Designing a minibinder against a bacterial HTH arsR-type domain-containing protein

Sequence of the target, an HTH arsR-type domain-containing protein: MPKTLPVLDVSGPICCAPVSAAPMTDESALHVALRLKALADPVRIKLMSILLTTSEGEVCTCDLATGVGLSESTVSHHLGQLKKAGMVQAVRRGMNVFYSARPDALDALRVVLDPNCCA

Sequence of the starting minibinder: SSSDRENIAKAANAFVDLLEAIIRNPGGDDAEVERKRAEFRAALARVKSPAWKELFRAEYSDLIEVWEELRRS

Modelled complex:
């Protein structure tokens, strides 16, 4: 019986890679760039603003759409891009989908780039 | 060099601080955003690595264009 070898990265977590040693094509630099590109859009910044400042902890797609003045289908597309980039998370409650900002999204950008993250 | 690693880290933290300030204050006259913007530009000026400096410059330019659009809307 062959054992399945771990496919996951054996070089350690991203936060243990020195920033000054990381090439532009390094996974950490690419990961940062992908998250920054997901936020380089006025609609997605507004969505993140609502999610980070809400007292409710999470917001349904309908209320997000009202908040940015766009259709639910348009907002759902933008939320999908934020979710794919690791910025938001979604929970289905009955017929509605609720979104929240991931608590670690912005901190993950700091941690990846902090030379002392694994110290 | 080890000093450029520190400068890159400082620029990265200042960029995320600027990004967070914009997200939390998207449409206002916001002295906090302008303060973080100045802090980022000062930190970036110390970065020697051309690759990291160009990355942060491009991302900063895109972010500021988004911020200006938010302020006008």

Every structure here is computed, and every statement about binding rests on a prediction rather than a measurement.

The first variant carries the binder edits Pro26Leu/Leu70Trp and ranks lower than the start. The binder's loop residue Pro26 rests on target Ser49, while its Leu70, in helix 3, lies against target Pro42, Ile45 and Lys46. After the edits, no reliable binding pose emerges. Tryptophan may be too bulky here, but its effect cannot be separated from the loop edit.

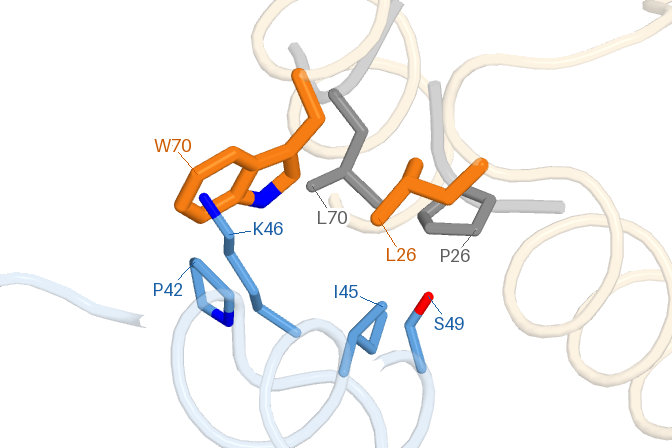
Leu70Trp and Pro26Leu, with old side chains gray, new ones orange, and target Pro42, Ile45, Lys46 and Ser49 blue. Each close-up shows one of several predicted models, with close polar atoms joined by dashes; the text follows the consensus of the predictions, so the two can differ.

Val16Tyr/Glu59Leu/Asp62Tyr is predicted to be very harmful. In the starting binder, Val16 of helix 1 fits against target Leu109 and Arg110, and Glu59 and Asp62 of helix 3 form salt bridges with target Lys37. The variant, which cannot be placed with confidence, removes both charges and puts a large ring where a compact valine sits. Crowding at position 16 is one plausible cause.

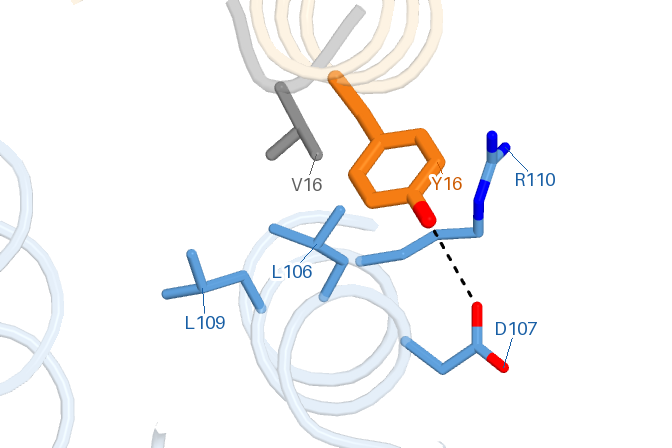
Val16Tyr beside target Leu106, Asp107, Leu109 and Arg110.

With Ala51Gly/Leu70Gln, predicted binding is much weaker. Both edits fall in binder helix 3, where Ala51 touches target Met24 and Leu70 covers the patch around target Ile45. Glycine tends to destabilize helices, and glutamine brings a polar amide to a largely nonpolar contact. Either could explain why the pose becomes uncertain.

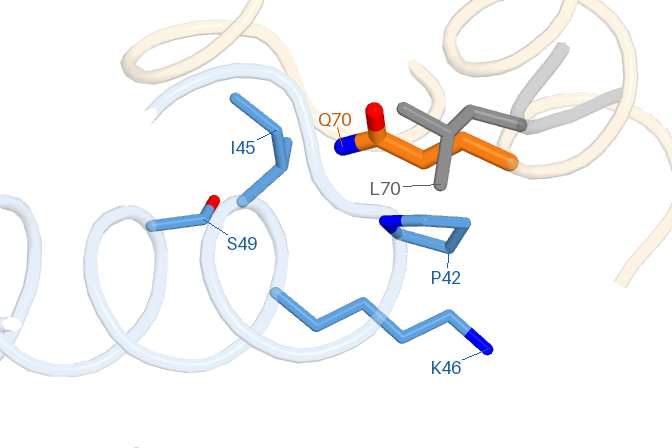
Leu70Gln near target Pro42, Ile45, Lys46 and Ser49.

Leu19Glu/Glu20Gln/Phe56Trp ranks far lower than the start. Binder Leu19 originally meets target Leu39, and binder Glu20 lies on target Leu106 while pairing with Arg110. The binder's Phe56 has no consistent contact. No dependable pose remains, perhaps because the edits add a charge beside a hydrophobic residue and remove one that has a partner.

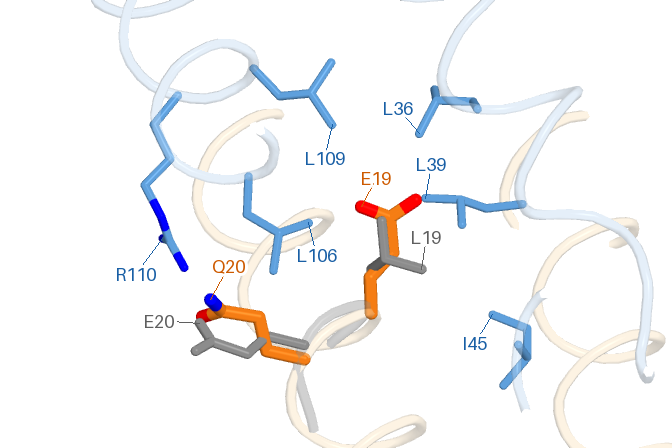
Leu19Glu and Glu20Gln, overlaid on the earlier design's pose, with target Leu39, Leu106 and Arg110.

Arg5His/Ile8Leu/Ile23Phe makes predicted binding much weaker. Along binder helix 1, Arg5 contacts target Pro115, Ile8 grazes target Ser20, and Ile23 nestles among target Ile45, Met48 and Ser49. A rigid phenyl ring may fit that recess poorly, though the variant yields no trustworthy complex in which to check.

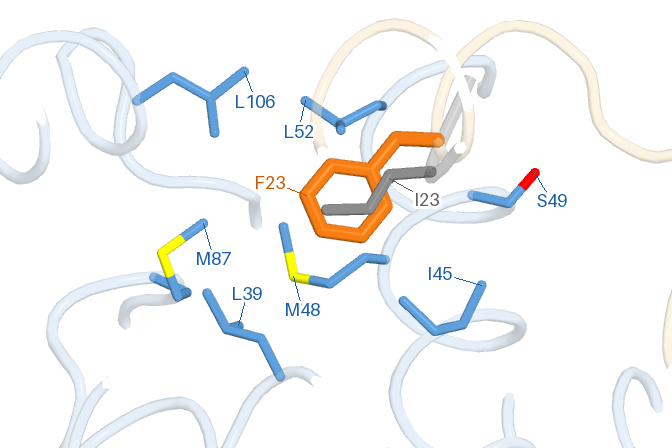
Ile23Phe among target Ile45, Met48, Ser49 and Leu52.

The pair Glu20Gly/Ile22Gln is predicted to be strongly harmful. Binder Ile22 only brushes target Ile45, whereas binder Glu20 engages target Leu106 and Arg110. Glycine can supply neither the packing nor the salt bridge and may loosen helix 1, a reasonable but unproven explanation for the lack of a clear pose.

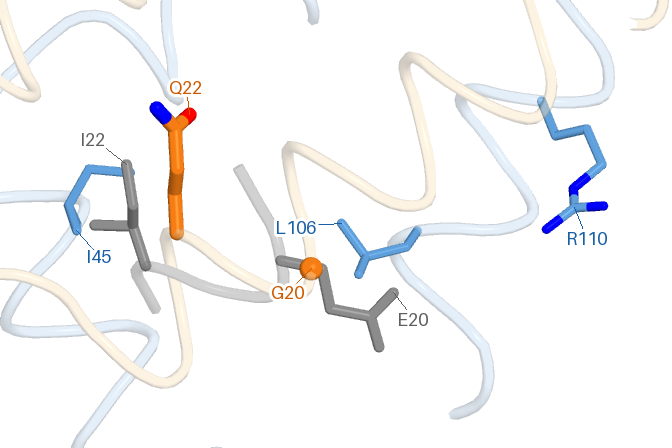
Glu20Gly and Ile22Gln with target Ile45, Leu106 and Arg110.

Ile22Tyr/Ile23Met/Leu70Ile ranks far lower. All three original binder residues lie by target Ile45, with Ile22 making only a glancing contact. The replacements remain largely hydrophobic, yet the binder loses its well-defined placement. This suggests that shape matters in this region, without showing which edit is responsible.

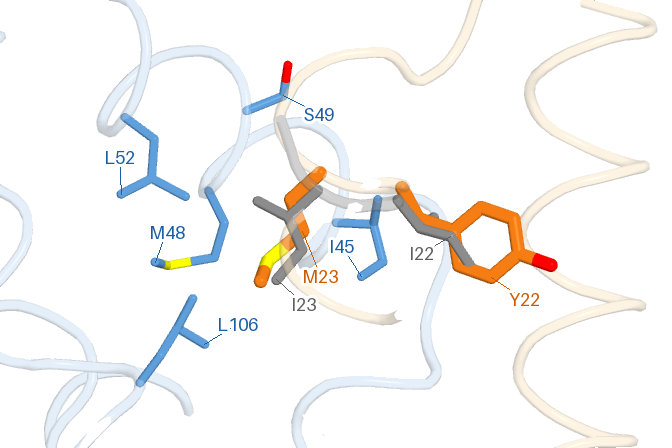
Ile23Met and Ile22Tyr beside target Ile45, Met48, Ser49 and Leu52.

For Ile8Lys/Asp17Tyr/Arg24Leu, predicted binding is far weaker. In the starting binder, Ile8 and Arg24 have little to do with the target, but Asp17 forms a salt bridge with target Arg110. A neutral tyrosine cannot replace that charge pairing, which may be why the variant has no convincing pose.

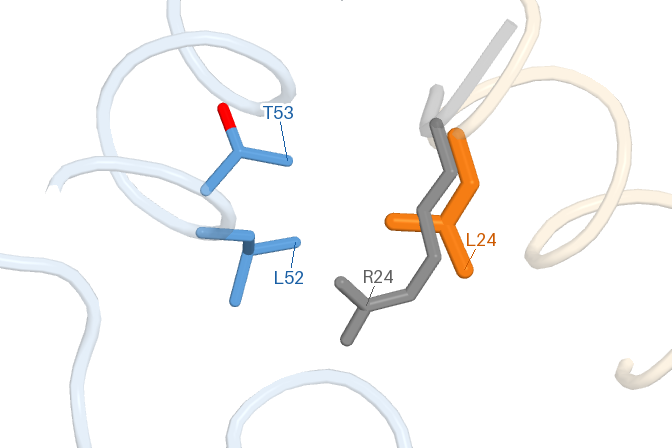
Arg24Leu near target Leu52 and Thr53.

Asp17Met/Ile23Leu/Glu59Pro ranks lower, so the start remains the best design so far. The edits remove acidic partners of target Arg110 and Lys37 and alter the branching of the side chain against target Met48. Proline, lacking a backbone amide hydrogen, may also distort binder helix 3. With the new pose uncertain, these possibilities stay open.

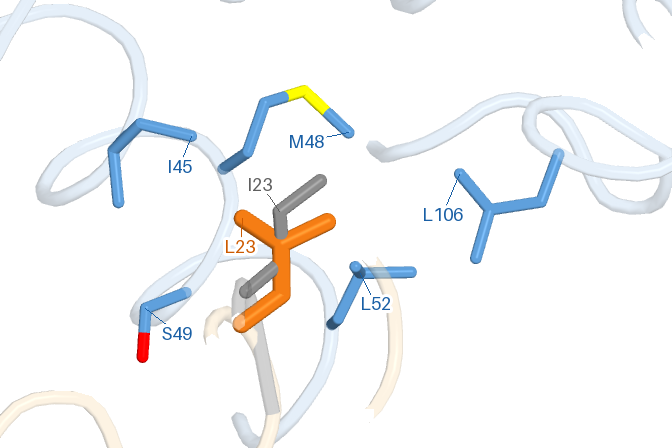
Ile23Leu among target Ile45, Met48, Ser49 and Leu52.

Ile8Met/Glu59His ranks higher and becomes the best design so far. Where binder Ile8 only skims target Ser20, the longer, flexible methionine reaches target Pro115. Binder His59 keeps the contact with target Leu36 but gives up the salt bridge to Lys37, so that bridge appears dispensable. Elsewhere, binder Phe56 gains contact with target Leu113, while binder Ala9, Ala51 and Trp52 lose their packing against target Pro115, Met24 and Val19, respectively. The benefit may come from a resettling of the interface, and neither edit can claim it alone.

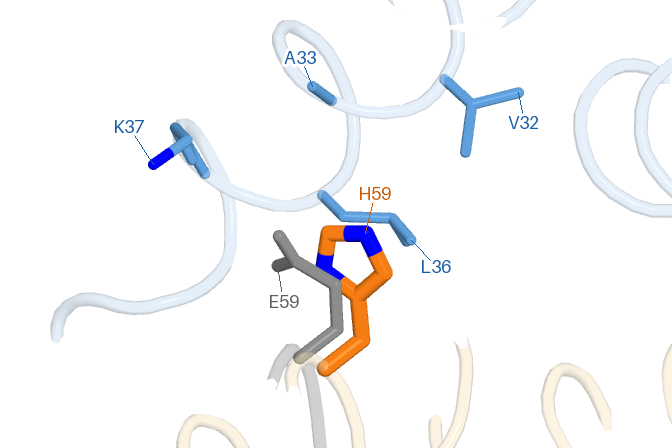
Glu59His with target Val32, Ala33, Leu36 and Lys37.

Added to this design, Ala12Gly/Asn13Asp is predicted to be very harmful. Binder Ala12 sits against target Leu113, and binder Asn13 makes a backbone hydrogen bond with target Arg110. An aspartate might look attractive near arginine, but the variant finds no reliable pose. Losing the alanine methyl group and weakening helix 1 could outweigh any attraction between the charges.

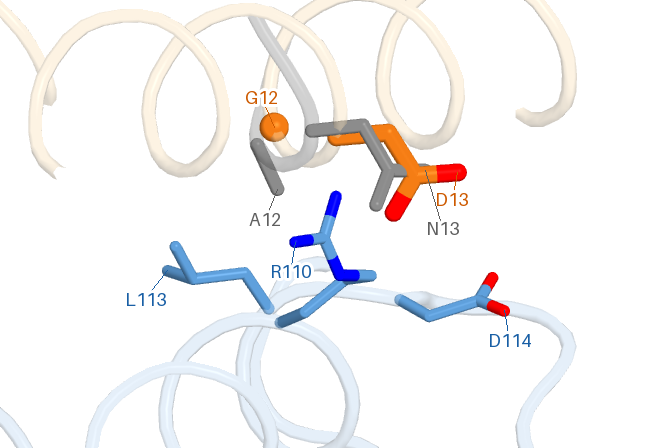
Asn13Asp and Ala12Gly beside target Arg110, Leu113 and Asp114.

Pro26Val/Trp52Tyr/Glu69Val gives stronger predicted binding, and all three edits are carried forward. Binder Trp52 hardly reaches target Leu113, whereas tyrosine, with its terminal hydroxyl, hydrogen bonds to that residue's backbone. The binder's new Val26 and Val69 keep the contacts with target Ser49 and Pro42, respectively, and its Val66 now also meets target Ile45. Both the hydrogen bond and a nonpolar neighbor for the target's proline ring are plausible contributors.

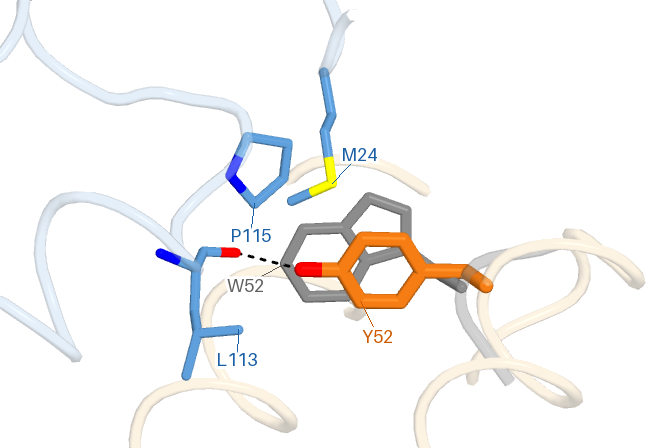
Trp52Tyr near target Met24, Leu113 and Pro115.

Ala12Trp/Asp17Asn ranks lower than the best design so far. The tryptophan extends the alanine's contact with target Leu113 to Val32, Leu36 and Leu109, and hydrogen bonds to the Leu109 backbone. However, binder Asn17 offers target Arg110 a hydrogen bond in place of a salt bridge, and binder Met8, Asn13 and Phe56 lose their interactions with target Pro115, Arg110 and Leu113. A large side chain can apparently gain contacts at its neighbors' expense, although the lost charge may matter too.

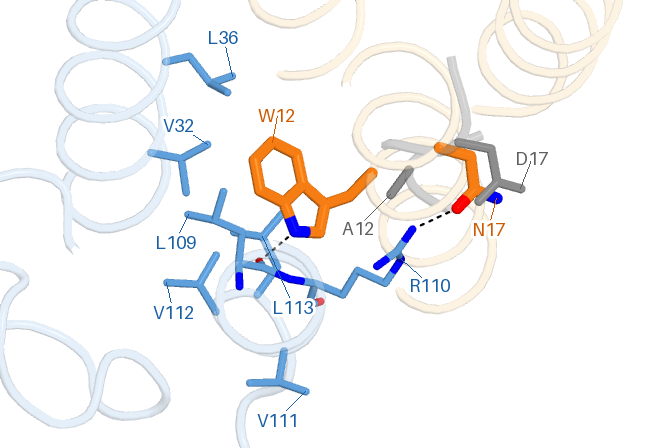
Ala12Trp and Asp17Asn with target Val32, Leu36, Leu109, Arg110 and Leu113.

With Asn13Gln/Tyr52Leu, predicted binding becomes much weaker. Binder Gln13 merely grazes target Arg110, losing the backbone hydrogen bond made by asparagine. Binder Leu52 has no hydroxyl to offer the backbone of target Leu113 and makes no lasting contact. Together, the losses suggest that precisely placed hydrogen bonds matter along this stretch of the target.

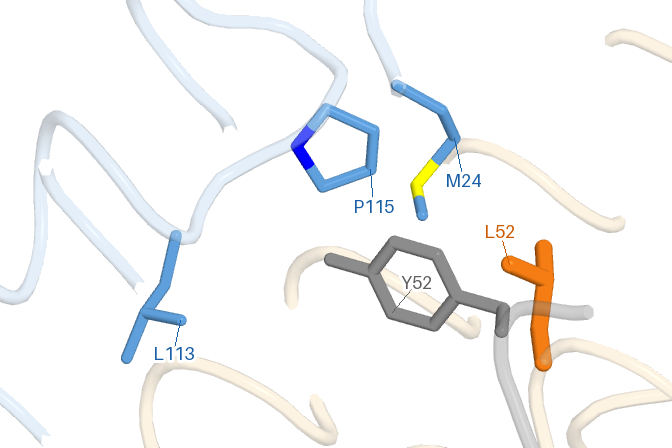
Tyr52Leu near target Met24, Leu113 and Pro115.

Asp17Gly/Leu19Tyr/Arg24Gln is predicted to be highly harmful. Binder Gly17 abandons the salt bridge to target Arg110, and binder Gln24 loses a faint contact with target Leu52. The tyrosine keeps target Leu39 but trades Leu106 for Leu36. Binder Asn13 also loses its bond to target Arg110, and binder Val66 leaves target Ile45, so the disturbance seems to spread across both contacting helices.

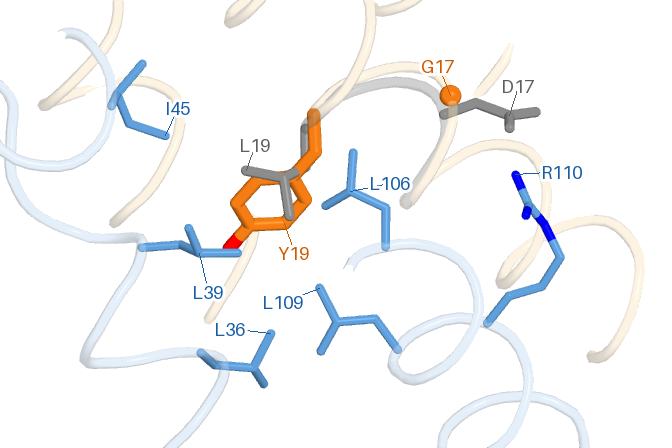
Leu19Tyr and Asp17Gly with target Leu36, Leu39, Leu106 and Arg110.

Ala9Met/His59Phe/Leu70Gln ranks far lower. Before the edits, binder Ala9 lightly touches the target loop from Asp114 to Asn116, His59 rests on target Leu36, and Leu70 covers target Pro42, Ile45 and Lys46. Afterward the placement is unreliable. Glutamine at position 70 again accompanies a large drop, which casts suspicion on polarity there, though it comes with other edits each time.

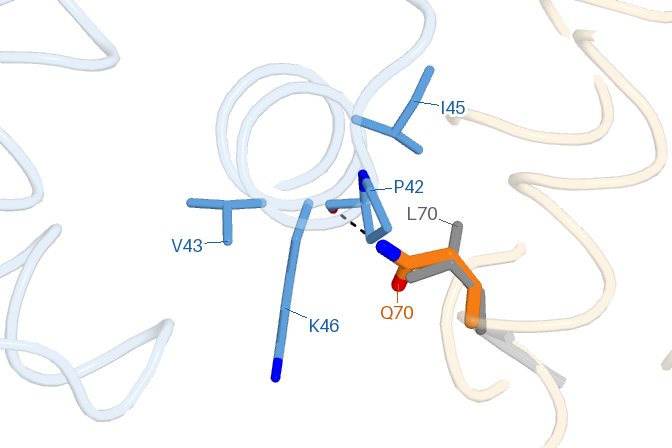
Leu70Gln beside target Pro42, Val43, Ile45 and Lys46.

Arg24Lys/Phe56Leu/Leu70Ile is predicted to be helpful and gives the new best design so far. Binder Ile70 retains target Pro42, Ile45 and Lys46, and the binder's terminal Ser73 gains a hydrogen bond to that lysine. Meanwhile, binder Lys24 loses a marginal contact with target Leu52, and binder Leu56 only skims target Leu113, so the contacts explain the gain only partly. Leu70Ile also appears in the poorly ranked Ile22Tyr/Ile23Met/Leu70Ile, where its companions or the earlier background now look the likelier problem.

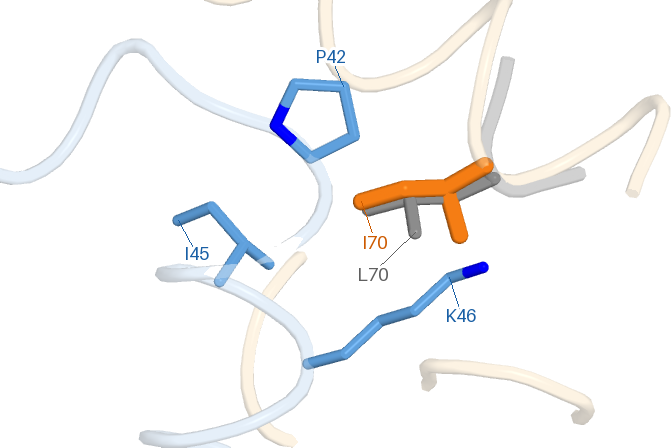
Leu70Ile against target Pro42, Ile45 and Lys46.

Phe15Val/Leu56Lys/His59Asn leaves predicted binding far weaker. Binder Phe15 spans target Leu36 and Leu113, with the binder's His59 beside the former and its Leu56 near the latter. The edits shrink the spanning residue and make its surroundings more polar. Poorer cover for these target leucines could account for the absence of a credible pose.

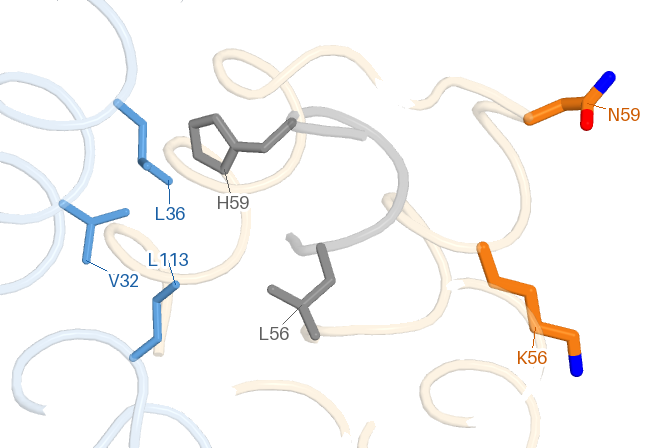
His59Asn and Leu56Lys, overlaid on the earlier design's pose, with target Val32, Leu36 and Leu113.

Val16Leu/Tyr52His/Val66Leu ranks far lower and is not kept. Binder Val16 fits among target Leu106, Leu109 and Arg110, and binder Val66 against target Ala40, Asp41, Pro42 and Ile45. Leucine may be too long for these sites, and histidine may fall short of the target Leu113 backbone that tyrosine reaches. The variant's pose is too uncertain to tell.

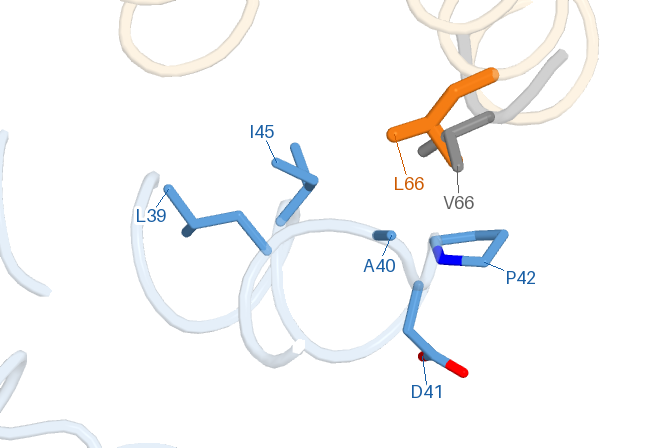
Val66Leu beside target Ala40, Asp41, Pro42 and Ile45.

The best design overall combines Ile8Met/Glu59His, Pro26Val/Trp52Tyr/Glu69Val and Arg24Lys/Phe56Leu/Leu70Ile. It ranks far higher than the start, and its interface is predicted with confidence.

Its sequence is: SSSDRENMAKAANAFVDLLEAIIKNVGGDDAEVERKRAEFRAALARVKSPAYKELLRAHYSDLIEVWEVIRRS

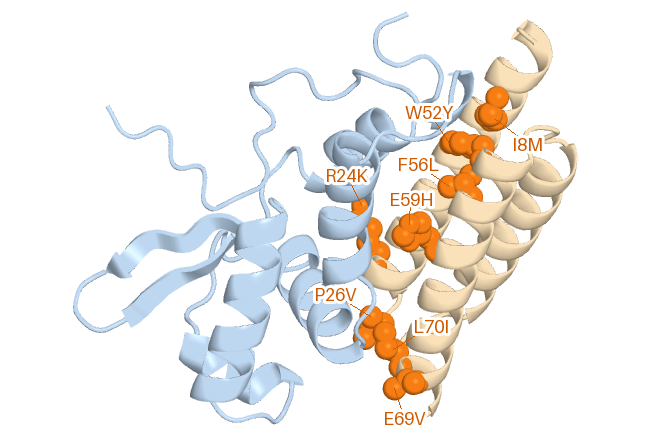
The whole final complex, with the target pale blue, the binder pale orange, and side chains that differ from the start as orange spheres.

Against this target, the predictions favor closely fitted nonpolar side chains on binder helices 1 and 3, supported by well-placed polar groups. On helix 1, that means a flexible Met8 at target Ser20 and Pro115, a small Ala12 at target Leu113, an aromatic Phe15 across target Leu36 and Leu113, a compact Val16 at target Leu109, and a branched Ile23 among target Ile45, Met48, Ser49 and Leu52. Target Arg110 is the polar focus, held by hydrogen bonding from binder Asn13 and salt bridges from binder Asp17 and Glu20.

On binder helix 3, the predictions favor Tyr52 bonding to the backbone of target Leu113, His59 against target Leu36, and the branched, nonpolar Val66, Val69 and Ile70 around target Pro42. They disfavor variants that enlarge binder positions 12, 16 or 66, replace Leu19 or Ile23, remove the acids facing target Arg110, make position 70 polar, or put glycine or proline into the contacting helices. Because every variant combines edits, these preferences are inferred from patterns, and none is established for a single residue alone.